# Nanobody replacements against a Salibacter cold shock domain

A lone tyrosine sat in a loop of the site, near strands bearing both hydrophobic and acidic side chains. The target was a cold shock domain-containing protein from Salibacter, possibly just one domain of it. All structures and binding effects here came from prediction and are presumably reasonable guesses, but none was measured.

Target sequence: MIGKCKKIDRESGIGYIENENGFIYGFDLDDPSNKSIKTNDTVEFDPVQIAYTNDKMATEIKVIDVES

Starting nanobody: EVQLVESGGGVVQPGGSLRLSCAASGSTFTIFFGAWYRQAPGKQRELVALIFKGGSTISADSVKGRFTISRVNAKDTVYLQMNSLRPEDTALYYCYMYVRIGSTRTRYWGQGTLVTVSS

A model of the two together, with the target as the first chain:
Amino acid sequence: MIGKCKKIDRESGIGYIENENGFIYGFDLDDPSNKSIKTNDTVEFDPVQIAYTNDKMATEIKVIDVES
Amino acid sequence: EVQLVESGGGVVQPGGSLRLSCAASGSTFTIFFGAWYRQAPGKQRELVALIFKGGSTISADSVKGRFTISRVNAKDTVYLQMNSLRPEDTALYYCYMYVRIGSTRTRYWGQGTLVTVSS
């Protein structure tokens, strides 16, 4: 799935990705794999629905280099 | 294959404490996140707390300040410290893990451990 990092909340340790349909996916800022992700980065990720909630998470996040 | 071993449930008086443990064992794996859920009779299963690989946590509002989720990566174990227990915390508590094994991603549920809070 493709989305854009819309917010980095360092106090909570949670980042937020929005997909093209406006859905929000959280991710762990303290994960070393996620340290390079910045606001407005375009990312590819595997979406996960948190079971029995309306909350969603992004896993396996990769920053997509769209232009140099 | 990964197996979850839950422990720590039981009967406790209101205001008491319990610590739930969920140990994952098996092949080499990475726990992306672990969680505790609960289900009371006649109610929908609900998320209690979730902990990410990096240590960030999410908790239900009903348990904030009373329950703390933690993990020890070296032991592949997720804990739920439950303090100031109330009768409404009575439920079957389920361990949940979202893991990676090689290139495969898999979800595991525990069998559940019963917590009863009664006077």

Numbering ran sequentially along each chain, without an antibody scheme. The starting nanobody, which had no reliable placement on the target, served as the current lead.

## Round 1: F32->N

F32->N in CDR1 left predicted binding about the same. The smaller, polar asparagine rested against target T59, where no dependable contact had existed, but the replacement was not kept.

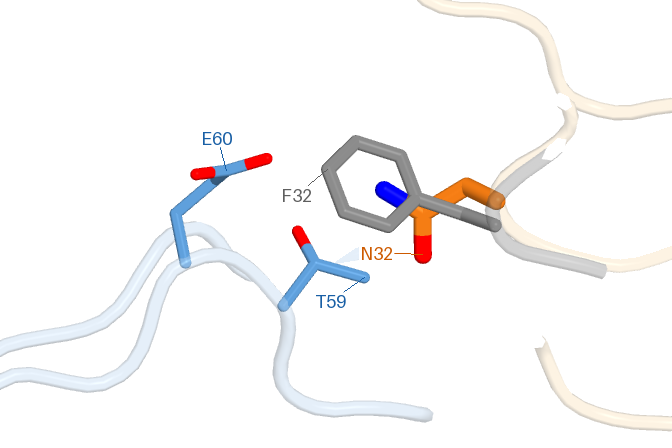
F32->N beside target T59 and E60, with the old side chain gray, the new one orange and target residues blue. Only one of the repeated predictions is pictured each time, with dashes for its possible hydrogen bonds; some don't hold up in repeat predictions, and the text doesn't count them.

## Round 2: F33->L and L50->A

F33->L in CDR1 with L50->A in CDR2 was disfavored by the calculation and dropped. Both shrank hydrophobic side chains, but with the docking uncertain before and after, contacts could not explain the result.

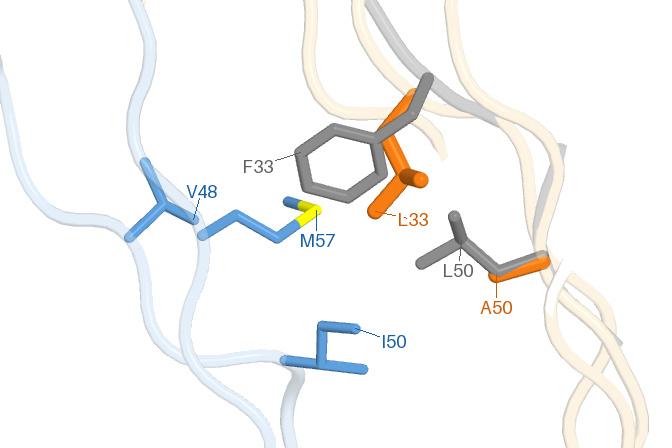
F33->L and L50->A with target V48, I50 and M57.

## Round 3: F52->V

F52->V in CDR2 gave a predicted loss and was discarded. Valine offered less packing surface than the ring, a possible cause, though neither design had a trustworthy placement.

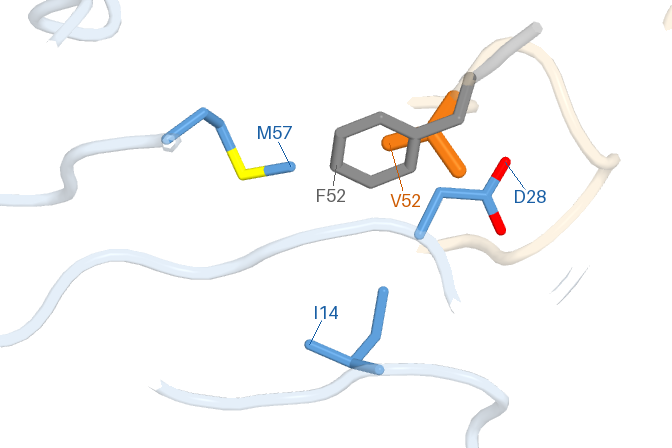
F52->V with target I14, D28 and M57.

## Round 4: G54->R and S56->Y

The CDR2 pair G54->R and S56->Y was predicted to diminish binding and was set aside. Two small residues became bulky, and the still unsettled complex left their separate effects unknown.

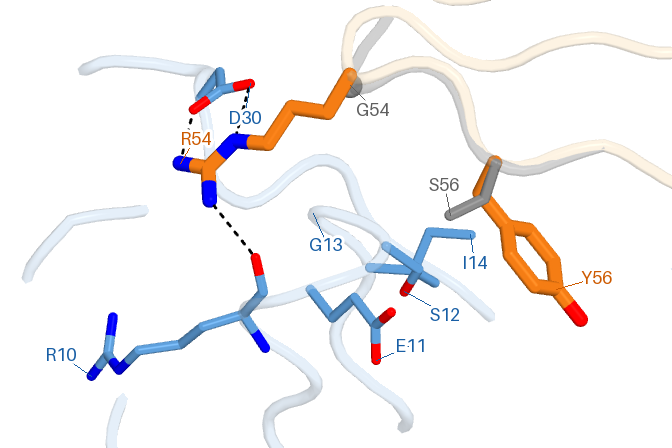
G54->R and S56->Y near target S12, G13, I14 and D30, with the old binder laid onto the new pose.

## Round 5: F52->W

F52->W was neutral in the calculation, so phenylalanine stayed. The docking remained uncertain, but the contrast with valine suggested that this position preferred a large aromatic side chain.

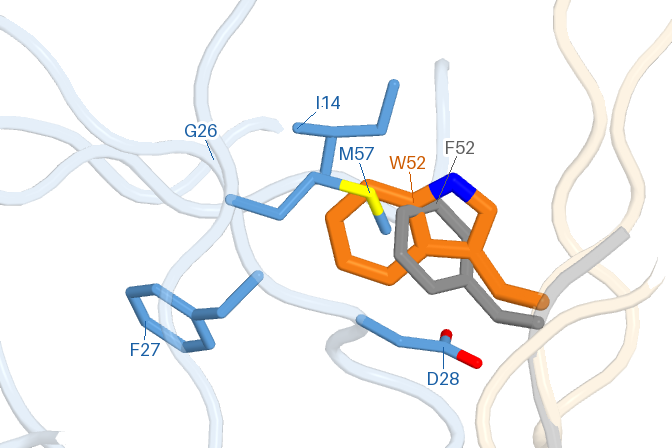
F52->W with target I14, F27, D28 and M57.

## Round 6: G54->N

G54->N was predicted to destabilize the complex and was not retained. No reliable contacts emerged to explain this. Glycine allows tight spaces and unusual backbone angles, either of which might have mattered in CDR2.

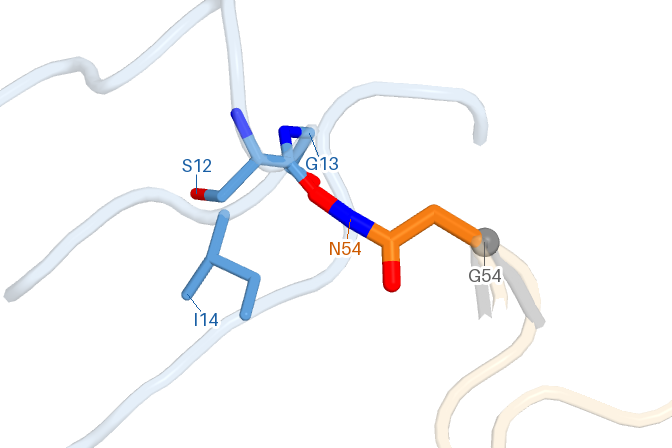
G54->N near target S12, G13 and I14, with the old binder laid onto the new pose.

## Round 7: F32->L and R105->H

F32->L in CDR1 with R105->H in CDR3 brought a predicted gain, and this design became the current lead. A credible binding arrangement appeared: binder L32 lay against target T59, while binder H105 touched and hydrogen-bonded to target E60. Leucine could cover the threonine's methyl group, and histidine could donate a hydrogen bond to the carboxylate. Neither replacement could be credited separately.

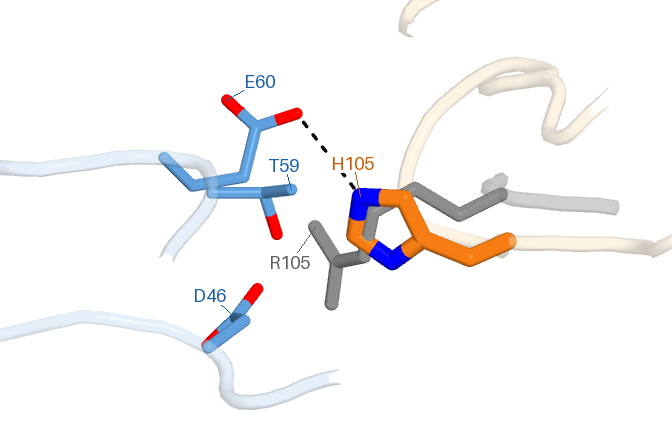
R105->H with target D46, T59 and E60.

## Round 8: G54->R and Y98->I

G54->R with Y98->I in CDR3 produced a large predicted loss and was rejected. In the current lead, the backbone of binder G54 hydrogen-bonded to target D28, and binder Y98 leaned on target V48. Afterward, the nanobody could no longer be placed reliably. Crowding in CDR2, the missing ring or both might have been responsible.

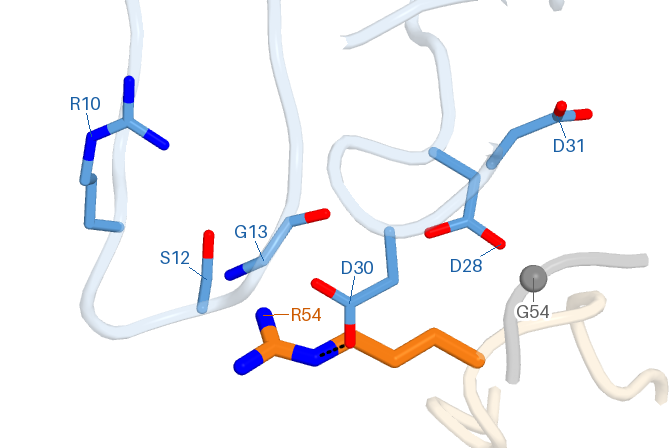
G54->R with target S12, G13, D28, D30 and D31.

## Round 9: G54->H and H105->N

The calculation disfavored G54->H with H105->N, and neither was kept. The docking became uncertain, taking with it the hydrogen bonds from binder G54 to target D28 and from binder H105 to target E60. Every design lacking G54 had fared worse, although only G54->N had tested that position alone.

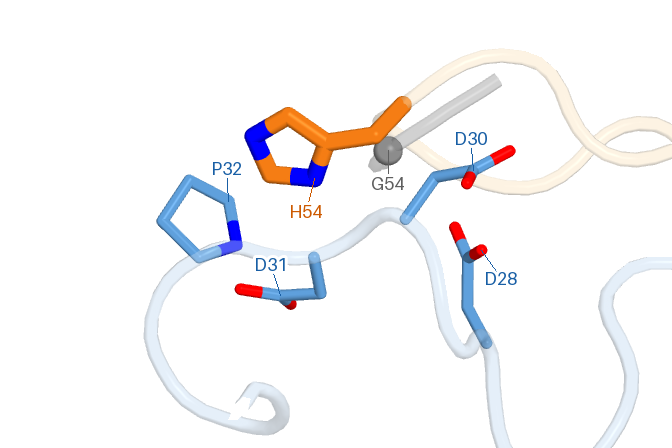
G54->H with target D28, D30, D31 and P32.

## Round 10: L32->T and F33->I

Together, L32->T and F33->I were predicted to diminish binding, so the current lead stood. Binder T32 still met target T59, as leucine had. Binder F33 had rested on target V48, whereas I33 only grazed target V48 and I50. Thinner hydrophobic packing was a plausible cause, but neither replacement was isolated.

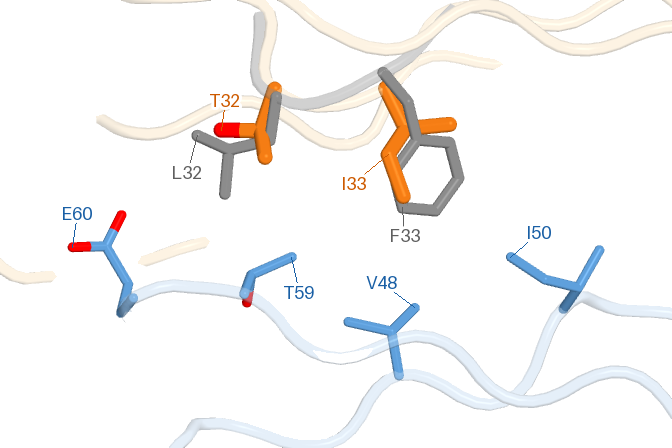
L32->T and F33->I with target V48, I50, T59 and E60.

## Round 11: Y98->V

Y98->V alone gave a predicted loss and was dropped. The tyrosine's contact with target V48 gave way to an unsettled complex. Taken with the isoleucine in round 8, this suggested that a short, branched side chain could not match the ring's reach.

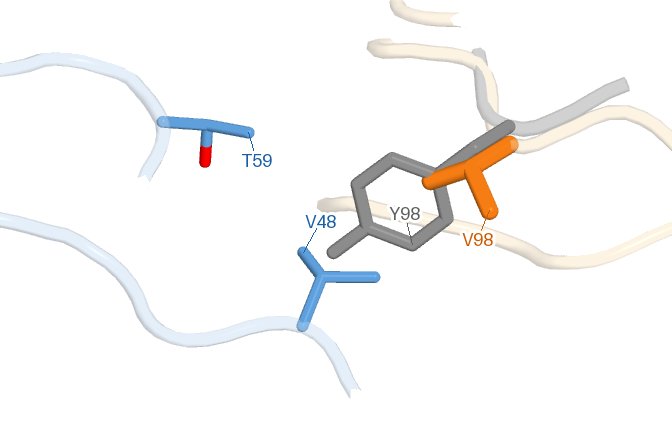
Y98->V with target V48 and T59.

## Round 12: I58->L

I58->L in CDR2 made no appreciable difference to predicted binding and was not adopted. Both isomers merely brushed target M57, so the altered branching probably had little to act on.

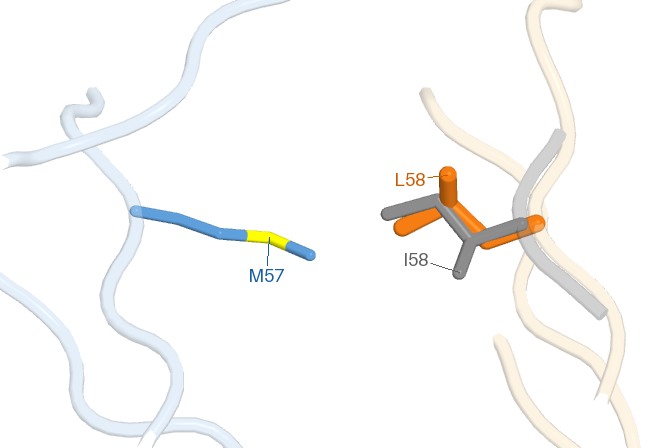
I58->L with target M57.

## Round 13: S56->T

S56->T was predicted to boost binding and joined the current lead. Serine had hydrogen-bonded to target D28, D30 and the backbone of G13. Threonine kept the bonds to the aspartates and traded the backbone bond for packing against G13, while binder I58 gained contact with target I14. The added methyl group probably tightened the fit while leaving the hydroxyl available to the acids.

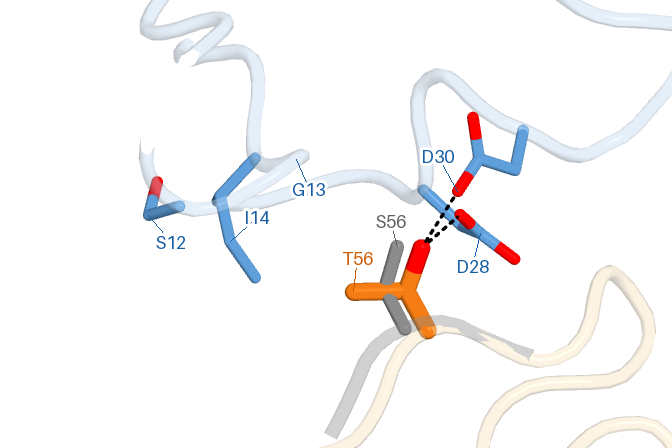
S56->T with target G13, I14, D28 and D30.

## Round 14: R107->E

R107->E in CDR3 left the calculation essentially unmoved and was not carried forward. Arginine had only skimmed target V48 and Q49, and glutamate made no persistent contact. The position seemed too peripheral for a charge reversal to matter.

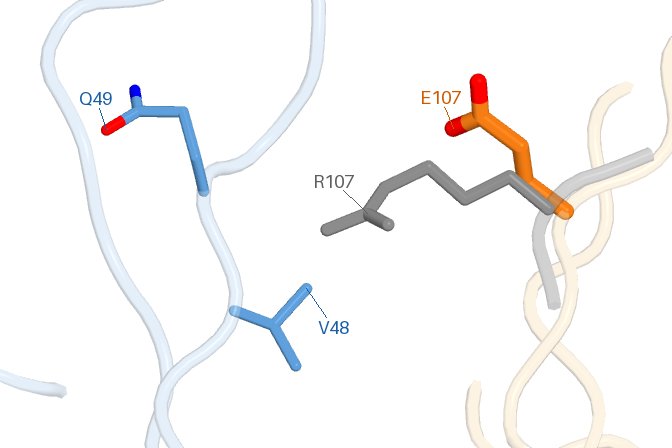
R107->E with target V48 and Q49.

## Round 15: F33->N

F33->N was predicted to destabilize the complex severely and was discarded. Phenylalanine had covered target V48, but with asparagine no dependable arrangement remained. A polar amide was presumably a poor partner for this hydrophobic surface.

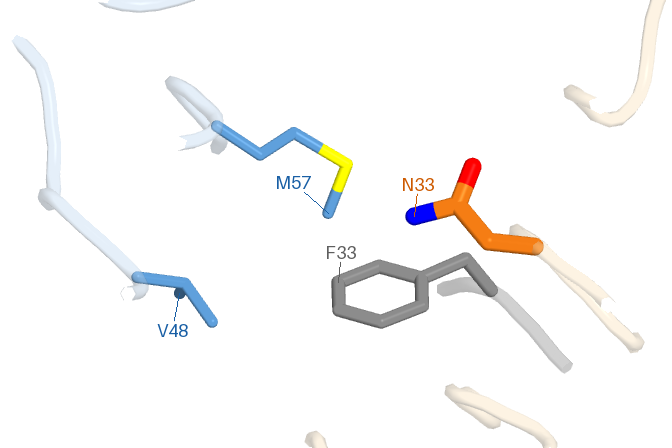
F33->N with target V48 and M57.

## Round 16: H105->F

H105->F was strongly disfavored by the calculation, and histidine stayed. Both rings lay against target D46 and E60, but only histidine hydrogen-bonded to E60. Phenylalanine probably shielded the carboxylates from water without offering a polar partner in return.

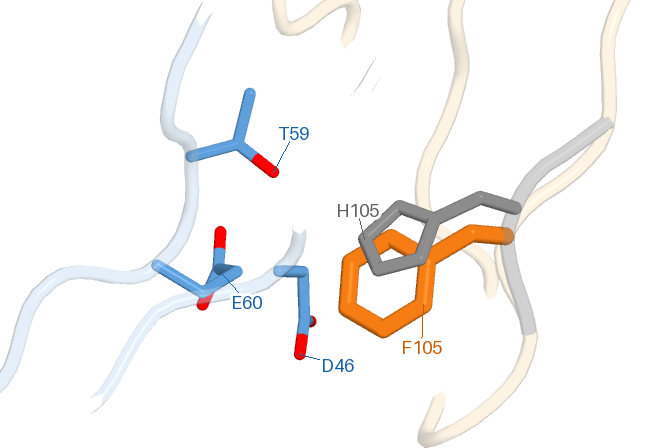
H105->F with target D46, T59 and E60.

## Round 17: G55->N and T56->L

G55->N with T56->L caused a large predicted loss and was rejected. Binder position 55 stayed in faint contact with target D28. Binder L56 pressed against target G13, I14 and D28 and made a backbone hydrogen bond to D28, but threonine's hydroxyl bonds to D28 and D30 were gone. Binder I58 also lost its contact with target I14. The missing hydroxyl was a likely cause, though G55->N might have contributed.

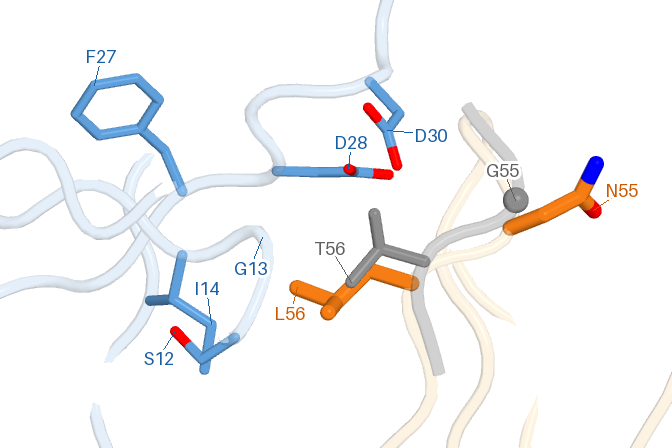
G55->N and T56->L with target G13, I14, D28 and D30.

## Round 18: F33->I

F33->I on its own was predicted to stabilize the complex and was kept. Phenylalanine had contacted target V48, while isoleucine settled against target M57 and T59, and binder Y98 gained a hydrogen bond to target D46. The compact hydrophobic side chain perhaps allowed a closer fit. In round 10, the same replacement had come with L32->T and before S56->T, so either difference might explain that earlier loss.

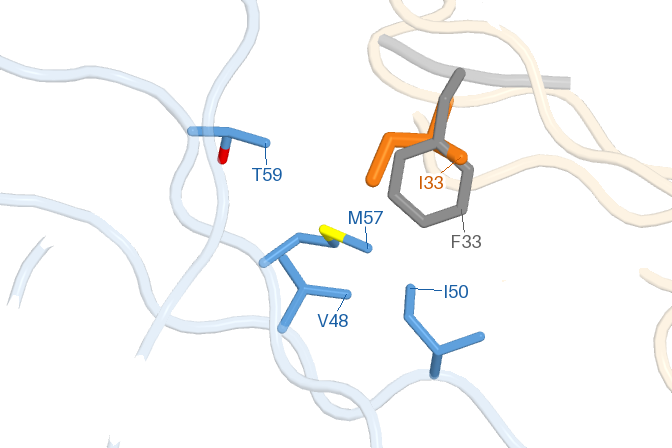
F33->I with target V48, I50, M57 and T59.

## The resulting nanobody

The best design overall carried F32->L, F33->I, S56->T and R105->H. The calculation favored it far above the start, with moderate confidence in its interface.

Final nanobody: EVQLVESGGGVVQPGGSLRLSCAASGSTFTILIGAWYRQAPGKQRELVALIFKGGTTISADSVKGRFTISRVNAKDTVYLQMNSLRPEDTALYYCYMYVRIGSTHTRYWGQGTLVTVSS

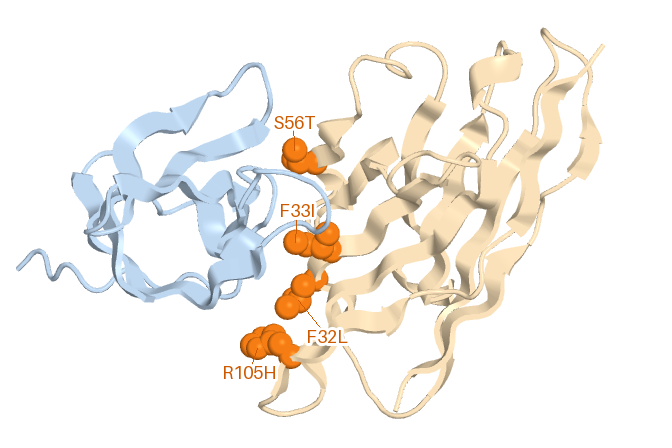
The whole final complex, with the target pale blue, the binder pale orange and side chains that differ from the start as orange spheres.

## What the predictions favored at this site

The predictions favored polar partners for the target's acids. In CDR2, a small hydroxyl-bearing residue, preferably T56, served target D28 and D30. The backbones of binder G54 and G55 also bonded to D28, and binder K53 formed a salt bridge with target D31. In CDR3, H105 hydrogen-bonded to target E60, and R100 formed a salt bridge with it.

Hydrophobic side chains suited the neighboring surface: binder L32 at target T59, and I33 at M57 and T59. Aromatic rings were preferred at binder F52, against target I14, F27, D28 and M57, and at binder Y98, which covered target V48 and bonded to D46. Framework residues Y37, R45 and W109 met the target's loop tyrosine, Y52, but were never varied.

The predictions argued against replacing binder G54, shrinking F52 or Y98 to valine, putting a polar amide at position 33, or removing the hydrogen-bonding groups at positions 56 and 105.